Biochemist: The target is a bacterial NIPSNAP domain-containing protein, and the site spans a helical stretch with nearby loops and strands. The binder is an antibody Fv.

The target sequence is: MRQPAPFFLVRAAPRDAVREEFLRWVRTVHLRDVRRIPGIAAIRWGVTPGGTMLALYQFEDAETVRSALESPQAAYARGTWERWIPHLEEFQVELFAAVEVSPAELSSN

The starting Fv is: VH: QVQLVQSGAEVKKPGASVKVSCKASGYTFTERIMHWVRQAPGQGLEWMGYIYPKDGVTKYNEKFKGKATMTSDTSASTAYMELSSLRSDDTAVYYCARFGDHDFSLGYWGQGTTVTVSS VL: DIVMTQSPSTLSASVGDRVTITCKASQSVIILLAWYQQKPGKAPKLLISDAFILASGVPSRFSGSGSGTEFTLTISSLQPDDFATYFCQQSFNTPYTFGQGTKLEIK

Co-folded model of the target and the binder:
């Protein structure tokens, strides 16, 4: 059985004063830049009822994670967050490794 | 090329204040966060806080809140850090620093300003 | 605050040795970790950004690895110019804390 490929989960909660501008930037600039990163297979994203941006960046496989993160496209995309950092109430990025759940664990109550 | 040039060494008495400057060149000053880092003699590095010159927003390490005040003058491309009510344990080298072009690591550093507080 | 703990605090080694310095974070910082070299009387110099990306002009004998909470800086063949103090720093969340430093001394 293939192991699931890793993914990034990005969570960003802007201050109210900049929320509309920030979310417009996410939609029109940031996600376009992420799509250009070699090794990103899929992007899913949305906004919580409270206005927090959530995004999942799926890698093609575990072997491409390092080369993707080292790419010029990834470096550029990371750098564009600098202007927003002072205006975020939360900013969290997590890299999730593949997790396998056994049939025994799933059949428990 | 990015350069950060700091003001010269200061010798102060306890209770005084000092204002260290950091003049930036080689980039658009308002587009980049300016950080301040402290190093006491023979000790490690401590992040003090930052200022974003575009709008003056600051973030302080809680340890230095009330001690340090960070400001900037965009027309002079210069960041300032003022230390108030100086004590002997404020003796340190103070650095300004900026993130690298494409990362959140401090790629550019000023030469440091030595502040000595002695009676 | 995220606490960054380096080990060892002091490391003695000879020219040509392979050396490894470890940095542990009290919570995950993903890959937002940098390594700096500092010589007496000088500002720190960035060696590694994002846990493993070599800064411009840094010799290839330097490498970084790790993610999450544990990171390493490796010098594959120590040179005389490499005797210095090394610091890690996380830039995941403010305050952007440094490790306490590792002094690399000639044996």
């Amino acid at each position: 059985m293939r192991q699931p490929a890793p993914f990034f989960l990005v969570r960003a909660a802007p201050r109210d004063a900049v929320r509309e501008e920030f979310l417009r930037w996410v939609r029109t600039v940031h996600l376009r830049d992420v799509r250009r990163i070699p090794g990103i297979a899929a992007i899913r994203w949305g906004v919580t009822p409270g206005g927090t941006m959530l995004a999942l960046y799926q890698f093609e496989d575990a072997e491409t994670v390092r080369s993707a993160l080292e790419s010029p496209q990834a470096a550029y995309a990371r750098g564009t967050w600098e202007r927003w950092i002072p205006h975020l109430e939360e900013f969290q990025v997590e890299l999730f490794a593949a997790v396998e759940v056994s049939p025994a664990e799933l059949s428990s109550n | 090329q990015v350069q950060l040039v700091q003001s010269g060494a200061e010798v102060k008495k306890p209770g005084a204040s000092v204002k260290v400057s950091c003049k930036a060149s080689g980039y658009t000053f308002t587009e980049r966060i300016m950080h301040w880092v402290r190093q006491a003699p023979g000790q490690g590095l401590e992040w003090m806080g930052y200022i974003y010159p575009k709008d003056g927003v600051t973030k302080y390490n809680e340890k230095f809140k009330g001690k340090a005040t960070m400001t900037s003058d965009t027309s002079a491309s210069t960041a300032y850090m003022e230390l108030s009510s100086l004590r002997s344990d404020d003796t340190a080298v103070y650095y300004c620093a900026r993130f690298g072009d494409h990362d959140f690591s401090l790629g550019y550093w000023g030469q440091g300003t030595t502040v000595t507080v002695s009676s | 605050d995220i606490v960054m703990t380096q080990s060892p605090s002091t490391l003695s080694a000879s020219v040509g040795d392979r050396v490894t310095i470890t940095c542990k974070a009290s919570q995950s910082v993903i890959i937002l970790l940098a390594w700096y070299q500092q010589k007496p009387g000088k500002a720190p110099k960035l060696l590694i950004s994002d846990a493993f990306i070599l800064a411009s002009g840094v010799p290839s004998r330097f490498s970084g690895s790790g993610s999450g909470t544990e990171f390493t800086l490796t010098i594959s063949s120590l040179q005389p110019d490499d005797f210095a103090t090394y610091f890690c720093q996380q830039s995941f969340n403010t305050p952007y804390t440094f490790g306490q430093g590792t002094k690399l001394e000639i044996k």

Structural biologist: The structures and binding effects here are all computed, with nothing made or measured. H: and L: mark the antibody's heavy and light chains, and target residues carry no prefix. Numbering is sequential along each chain.

Biochemist: Will the target be bound less tightly after H:Tyr52 to Glu together with L:Ile30 to Met?

Structural biologist: Yes, far less tightly, by prediction. At the start, H:Tyr52 in CDR-H2 rests against Arg83 and Pro86, while L:Ile30 in CDR-L1 meets Phe8, Glu94 and Leu95. The mutant has no reliable modelled arrangement. Trading an aromatic ring for a charge beside proline may be costly, but neither mutation can be blamed alone.

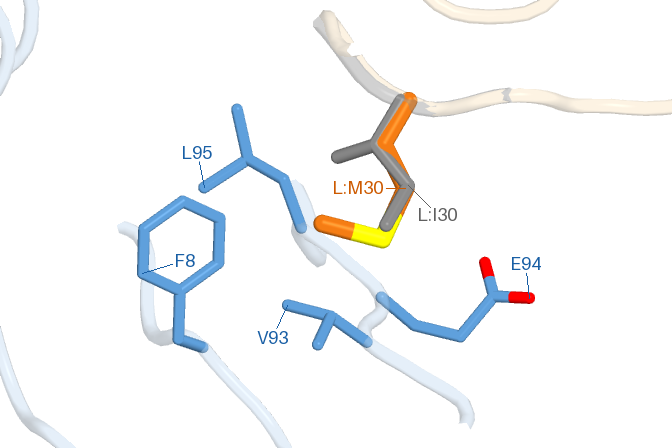
L:Ile30 to Met is overlaid on the starting pose, with the old side chain gray, the new one orange, and target Phe8, Val93, Glu94 and Leu95 blue. These views use one predicted model apiece and draw its polar contacts as dashes; the discussion ignores those that don't recur across predictions.

Biochemist: L:Phe52 to Met: good idea or bad idea for binding?

Structural biologist: Neither, really. Predicted binding holds steady. In CDR-L2, the ring lies against Glu70; methionine keeps that contact and also reaches Arg66. A flexible nonpolar chain apparently serves about as well, and the start remains the running best.

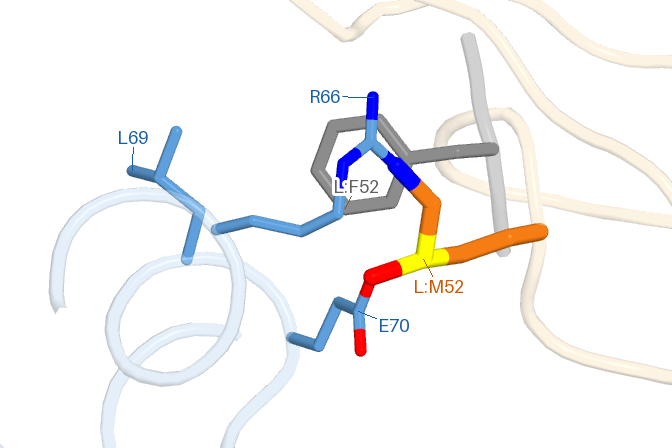
L:Phe52 to Met is shown with target Arg66, Leu69 and Glu70.

Biochemist: Is complex formation favoured or disfavoured by H:Tyr50 to Arg?

Structural biologist: Strongly disfavoured, in the prediction. This CDR-H2 tyrosine covers Ile85 and Pro86, and with arginine the antibody cannot be placed with confidence. Those nonpolar side chains probably offer little compensation for burying a charge.

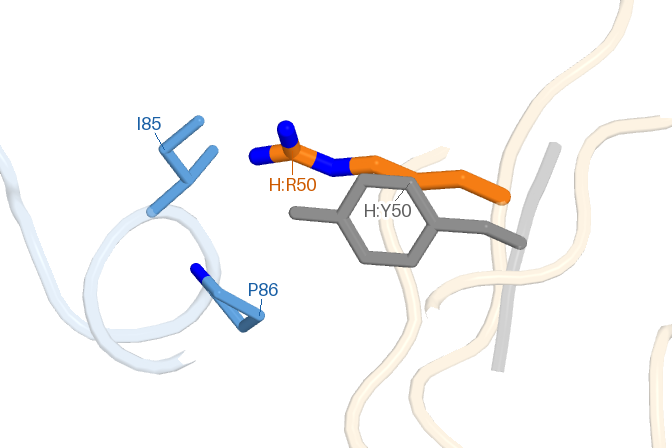
H:Tyr50 to Arg is shown beside target Ile85 and Pro86.

Biochemist: Is H:Asp55 to Thr, with L:Asp50 to Glu, harmful or helpful to the complex?

Structural biologist: Harmful, as modelled. H:Asp55 in CDR-H2 hydrogen-bonds to His87, whereas threonine only leans on it. In CDR-L2, glutamate preserves the salt bridge from L:Asp50 to Arg78 and adds packing there. The lost hydrogen bond seems the likelier cause, though the pairing leaves that open.

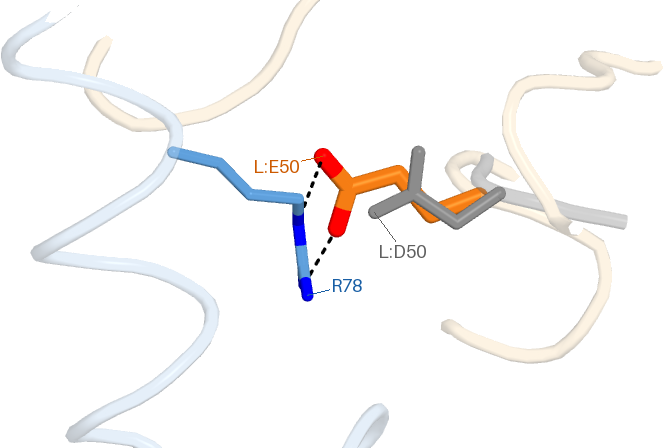
L:Asp50 to Glu is shown with target Arg78.

Biochemist: What do H:Ile33 to Asn and L:Phe52 to Tyr do to the strength of the complex?

Structural biologist: They are predicted to weaken it greatly. H:Ile33 in CDR-H1 fits against Glu82 and Pro86, with a backbone hydrogen bond to Glu82, and L:Phe52 contacts Glu70. No dependable pose emerges for the mutant. Polar asparagine may spoil the isoleucine's packing, but the tyrosine's added hydroxyl could also contribute.

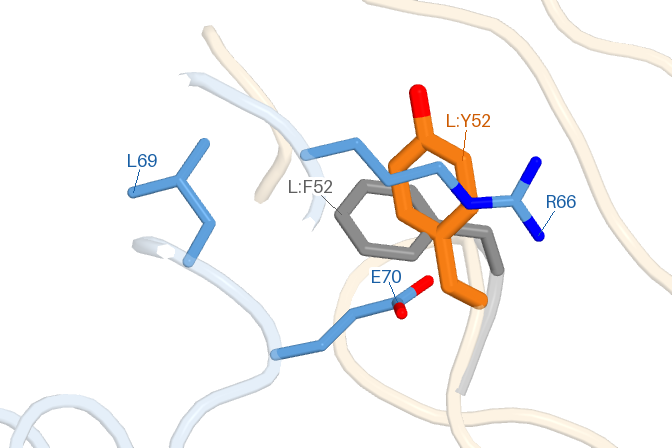
L:Phe52 to Tyr is shown near target Arg66, Leu69 and Glu70.

Biochemist: Will the target be bound less tightly after L:Ser28 to Glu?

Structural biologist: No, about equally tightly, by prediction. This CDR-L1 serine has no consistent target contact, and glutamate only grazes Leu95, so the position looks peripheral. The start is still the running best.

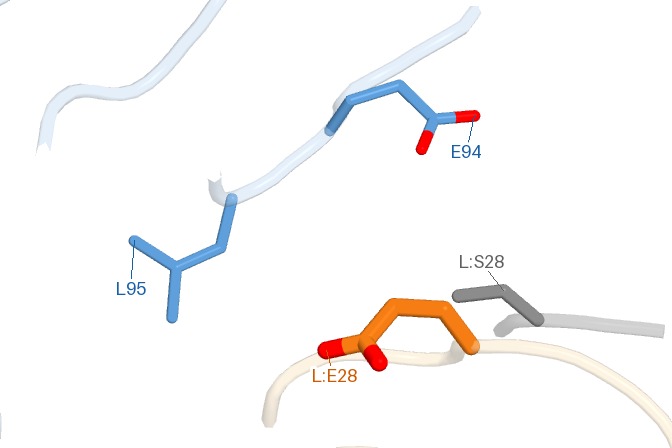
L:Ser28 to Glu is shown with target Glu94 and Leu95.

Biochemist: Is H:Asp55 to Gln a good or bad idea for binding?

Structural biologist: A bad idea; predicted binding drops sharply. Aspartate hydrogen-bonds to His87, while the glutamine mutant has no trustworthy pose. Taken with the threonine mutant, this suggests that a short, negatively charged side chain suits that histidine better than a neutral polar one.

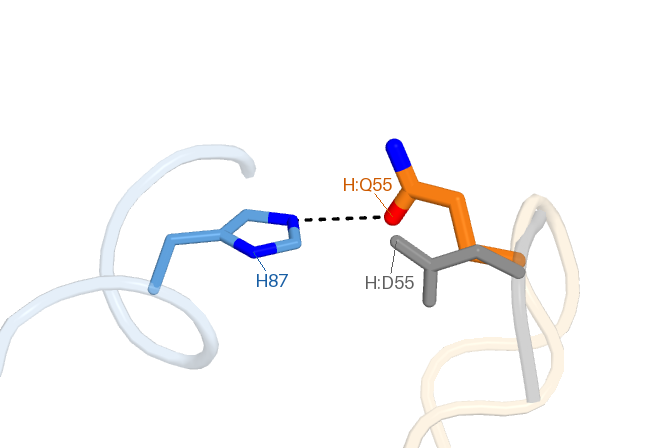
H:Asp55 to Gln is shown beside target His87.

Biochemist: Is complex formation favoured or disfavoured by H:Phe104 to Leu?

Structural biologist: Favoured, as computed. This CDR-H3 phenylalanine contacts Trp81, Glu82 and Ile85. Leucine keeps the latter two and meets Gly79 instead of Trp81. A smaller, still hydrophobic side chain may settle more comfortably against the helix. This mutant becomes the running best.

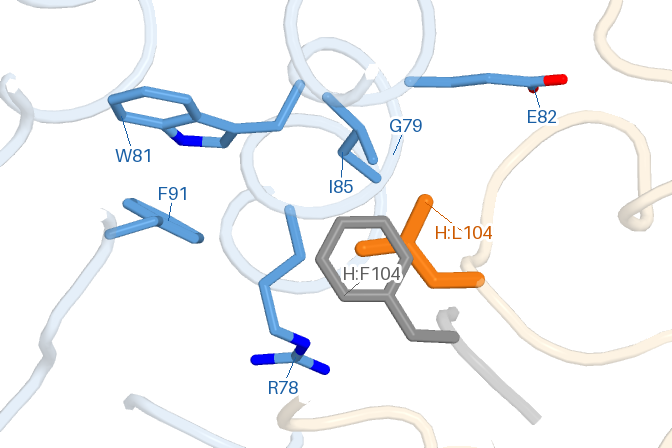
H:Phe104 to Leu is shown among target Arg78, Gly79, Trp81, Glu82, Ile85 and Phe91.

Biochemist: Is H:Tyr52 to Met, with H:Leu104 to Tyr, harmful or helpful?

Structural biologist: Very harmful to the predicted complex. Methionine retains the contact of H:Tyr52 with Pro86. H:Tyr104 keeps Glu82 and Ile85, exchanges Gly79 for Arg78, and hydrogen-bonds to the Arg78 backbone. Those contacts don't explain the drop. Renewed bulk against the helix or the missing CDR-H2 ring could be responsible.

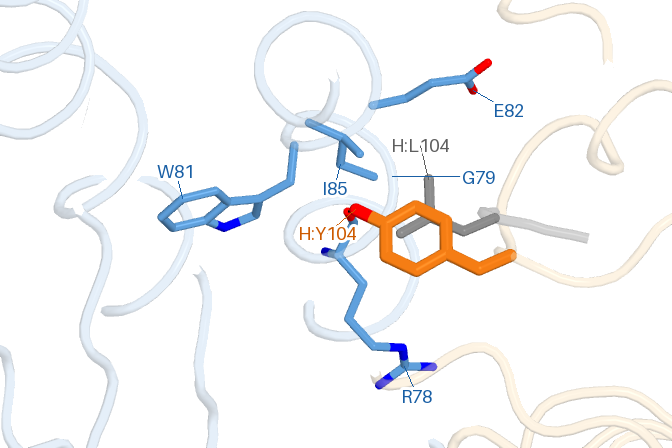
H:Leu104 to Tyr is shown with target Arg78, Gly79, Trp81, Glu82 and Ile85.

Biochemist: What do H:Asp103 to Lys and L:Ala55 to Gln do to the strength of the complex?

Structural biologist: They strengthen it, in the prediction. Both aspartate and lysine at this CDR-H3 position merely brush Gly79, and neither residue at the CDR-L2 position holds a target contact. The contacts leave the gain unexplained, and its source isn't isolated. Both mutations join H:Leu104 in the running best.

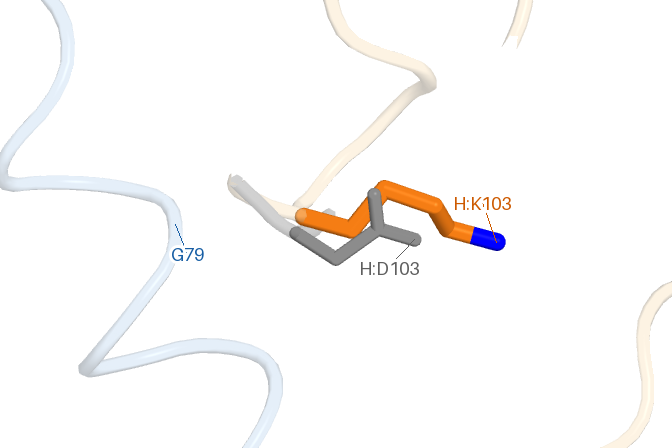
H:Asp103 to Lys is shown near target Gly79.

Biochemist: Will the target be bound less tightly after H:Val57 to Asn?

Structural biologist: Yes, less tightly, as modelled. In the running best, this CDR-H2 valine touches Pro86 and His87. Asparagine stays against Pro86 and hydrogen-bonds to its backbone, but loses His87, and H:Leu104 loses Ile85. The new bond apparently fails to repay the lost packing.

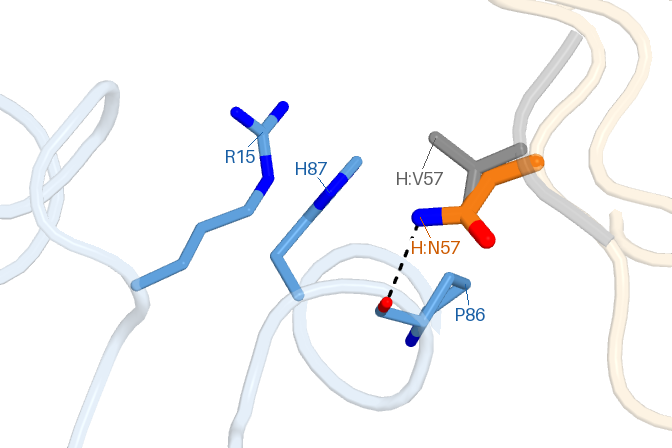
H:Val57 to Asn is shown with target Arg15, Pro86 and His87.

Biochemist: And L:Ile53 to Thr, good idea or bad?

Structural biologist: Neither; computed binding stays about level. The CDR-L2 isoleucine only skims Ala75 and Arg78, and threonine makes no lasting contact. Such light touches probably contribute little. The running best keeps isoleucine.

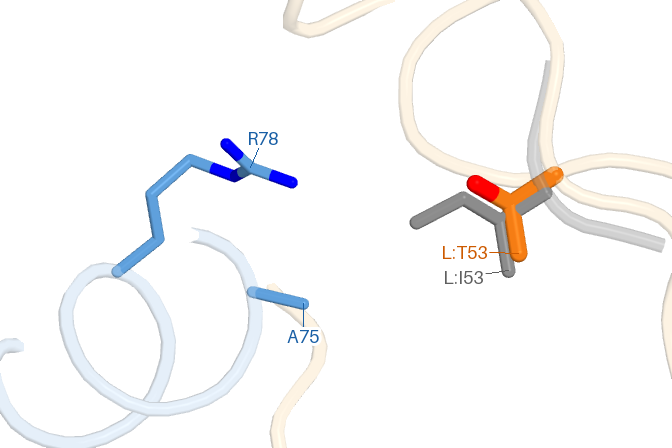
L:Ile53 to Thr is shown near target Ala75 and Arg78.

Biochemist: Is complex formation favoured or disfavoured by H:Arg32 to Asn?

Structural biologist: Neither; it is predicted to be essentially unaffected. The CDR-H1 arginine forms a salt bridge with Glu82, which asparagine replaces with a hydrogen bond and packing. A neutral polar partner seems sufficient here, though the running best retains arginine.

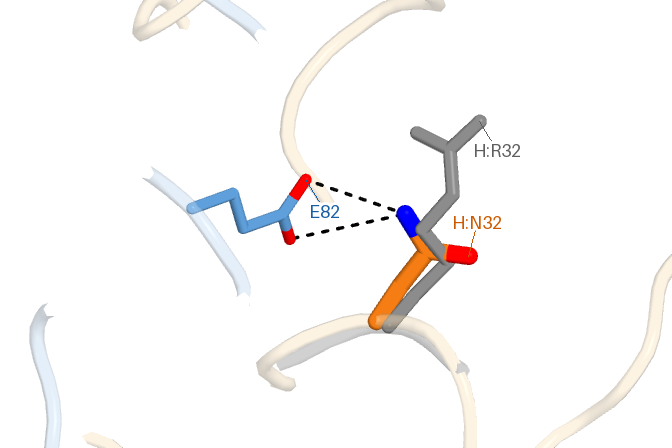
H:Arg32 to Asn is shown beside target Glu82.

Biochemist: Is H:Leu104 to Lys harmful or helpful to the complex?

Structural biologist: Severely harmful, by prediction. In the running best, leucine nestles against Arg78, Glu82 and Ile85. Lysine manages only a glancing contact with Ile85, and L:Phe52 loses a contact with Leu69. Despite the nearby glutamate, this spot seems to need nonpolar packing more than a positive charge.

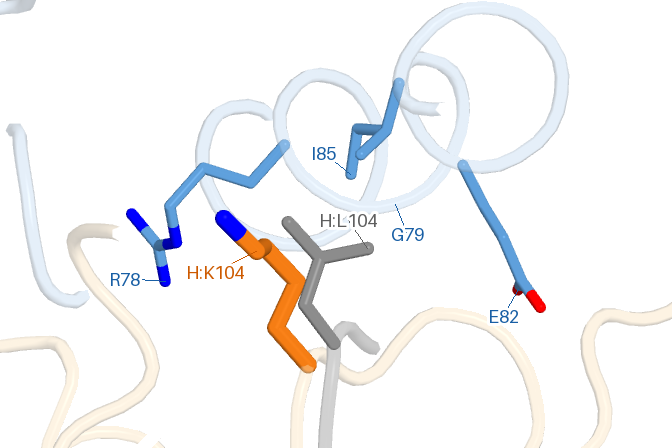
H:Leu104 to Lys is shown with target Arg78, Gly79, Glu82 and Ile85.

Biochemist: What does L:Ile30 to Phe do to the strength of the complex?

Structural biologist: It strengthens the modelled complex. Isoleucine contacts Phe8 and Glu94 in the running best, whereas phenylalanine reaches Phe8, Leu69 and Val93. The larger ring plausibly covers this hydrophobic patch better, even though H:Val57 loses its contact with His87. The mutation is carried forward.

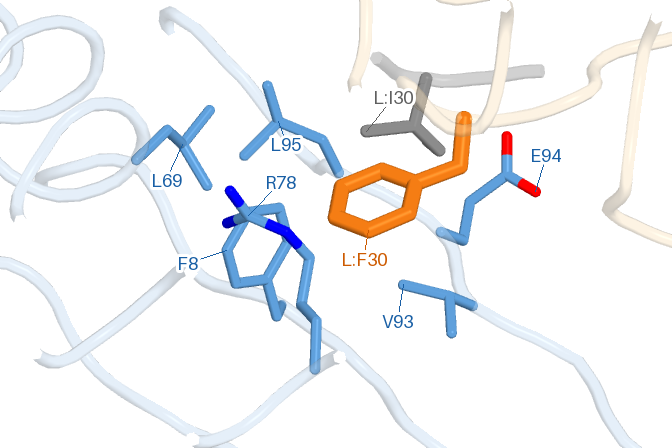
L:Ile30 to Phe is shown among target Phe8, Leu69, Arg78, Val93, Glu94 and Leu95.

Biochemist: Which design comes out best overall?

Structural biologist: The one combining H:Phe104 to Leu, H:Asp103 to Lys, L:Ala55 to Gln and L:Ile30 to Phe. Its predicted binding is far better than the start's, and its interface is modelled with confidence.

Its sequence is: VH: QVQLVQSGAEVKKPGASVKVSCKASGYTFTERIMHWVRQAPGQGLEWMGYIYPKDGVTKYNEKFKGKATMTSDTSASTAYMELSSLRSDDTAVYYCARFGDHKLSLGYWGQGTTVTVSS VL: DIVMTQSPSTLSASVGDRVTITCKASQSVFILLAWYQQKPGKAPKLLISDAFILQSGVPSRFSGSGSGTEFTLTISSLQPDDFATYFCQQSFNTPYTFGQGTKLEIK

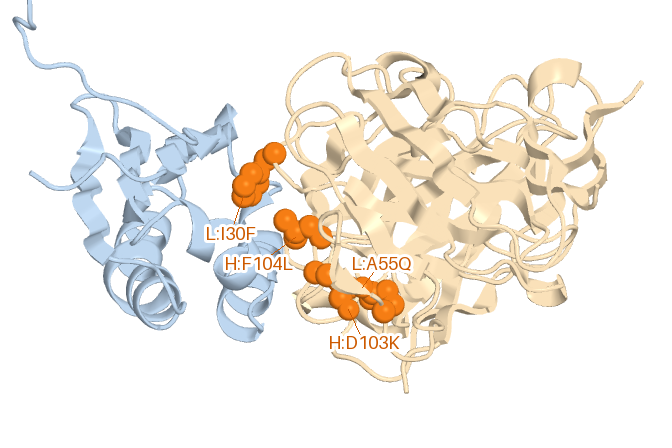
The whole final complex is shown with the target pale blue, the binder pale orange, and side chains that differ from the start as orange spheres.

Biochemist: So what does this target want from a binder?

Structural biologist: The predictions favour nonpolar packing in two areas. Around Glu82, Ile85 and Pro86, they favour medium-sized aliphatic H:Leu104, aromatic H:Tyr50 and small, nonpolar H:Val57. H:Ile33 and H:Tyr52 also look worth keeping, though that evidence comes from paired mutations. At Phe8, Leu69 and Val93, they favour the broad ring of L:Phe30. H:Phe99, H:His102, L:Ile31 and L:Phe92 add contacts, but no mutant probes them.

Among polar contacts, the favoured design keeps short, acidic H:Asp55 at His87 and the salt bridge from L:Asp50 to Arg78. There appears to be some freedom at H:Arg32, L:Ser28, L:Phe52 and L:Ile53, while H:Lys103 and L:Gln55 are supported only as a pair.

The predictions argue against positive charges replacing H:Tyr50 or H:Leu104, an aromatic ring replacing H:Leu104, and amides replacing H:Asp55 or H:Val57. Around Ile85 and Pro86, they favour preserving snug packing over gaining a hydrogen bond.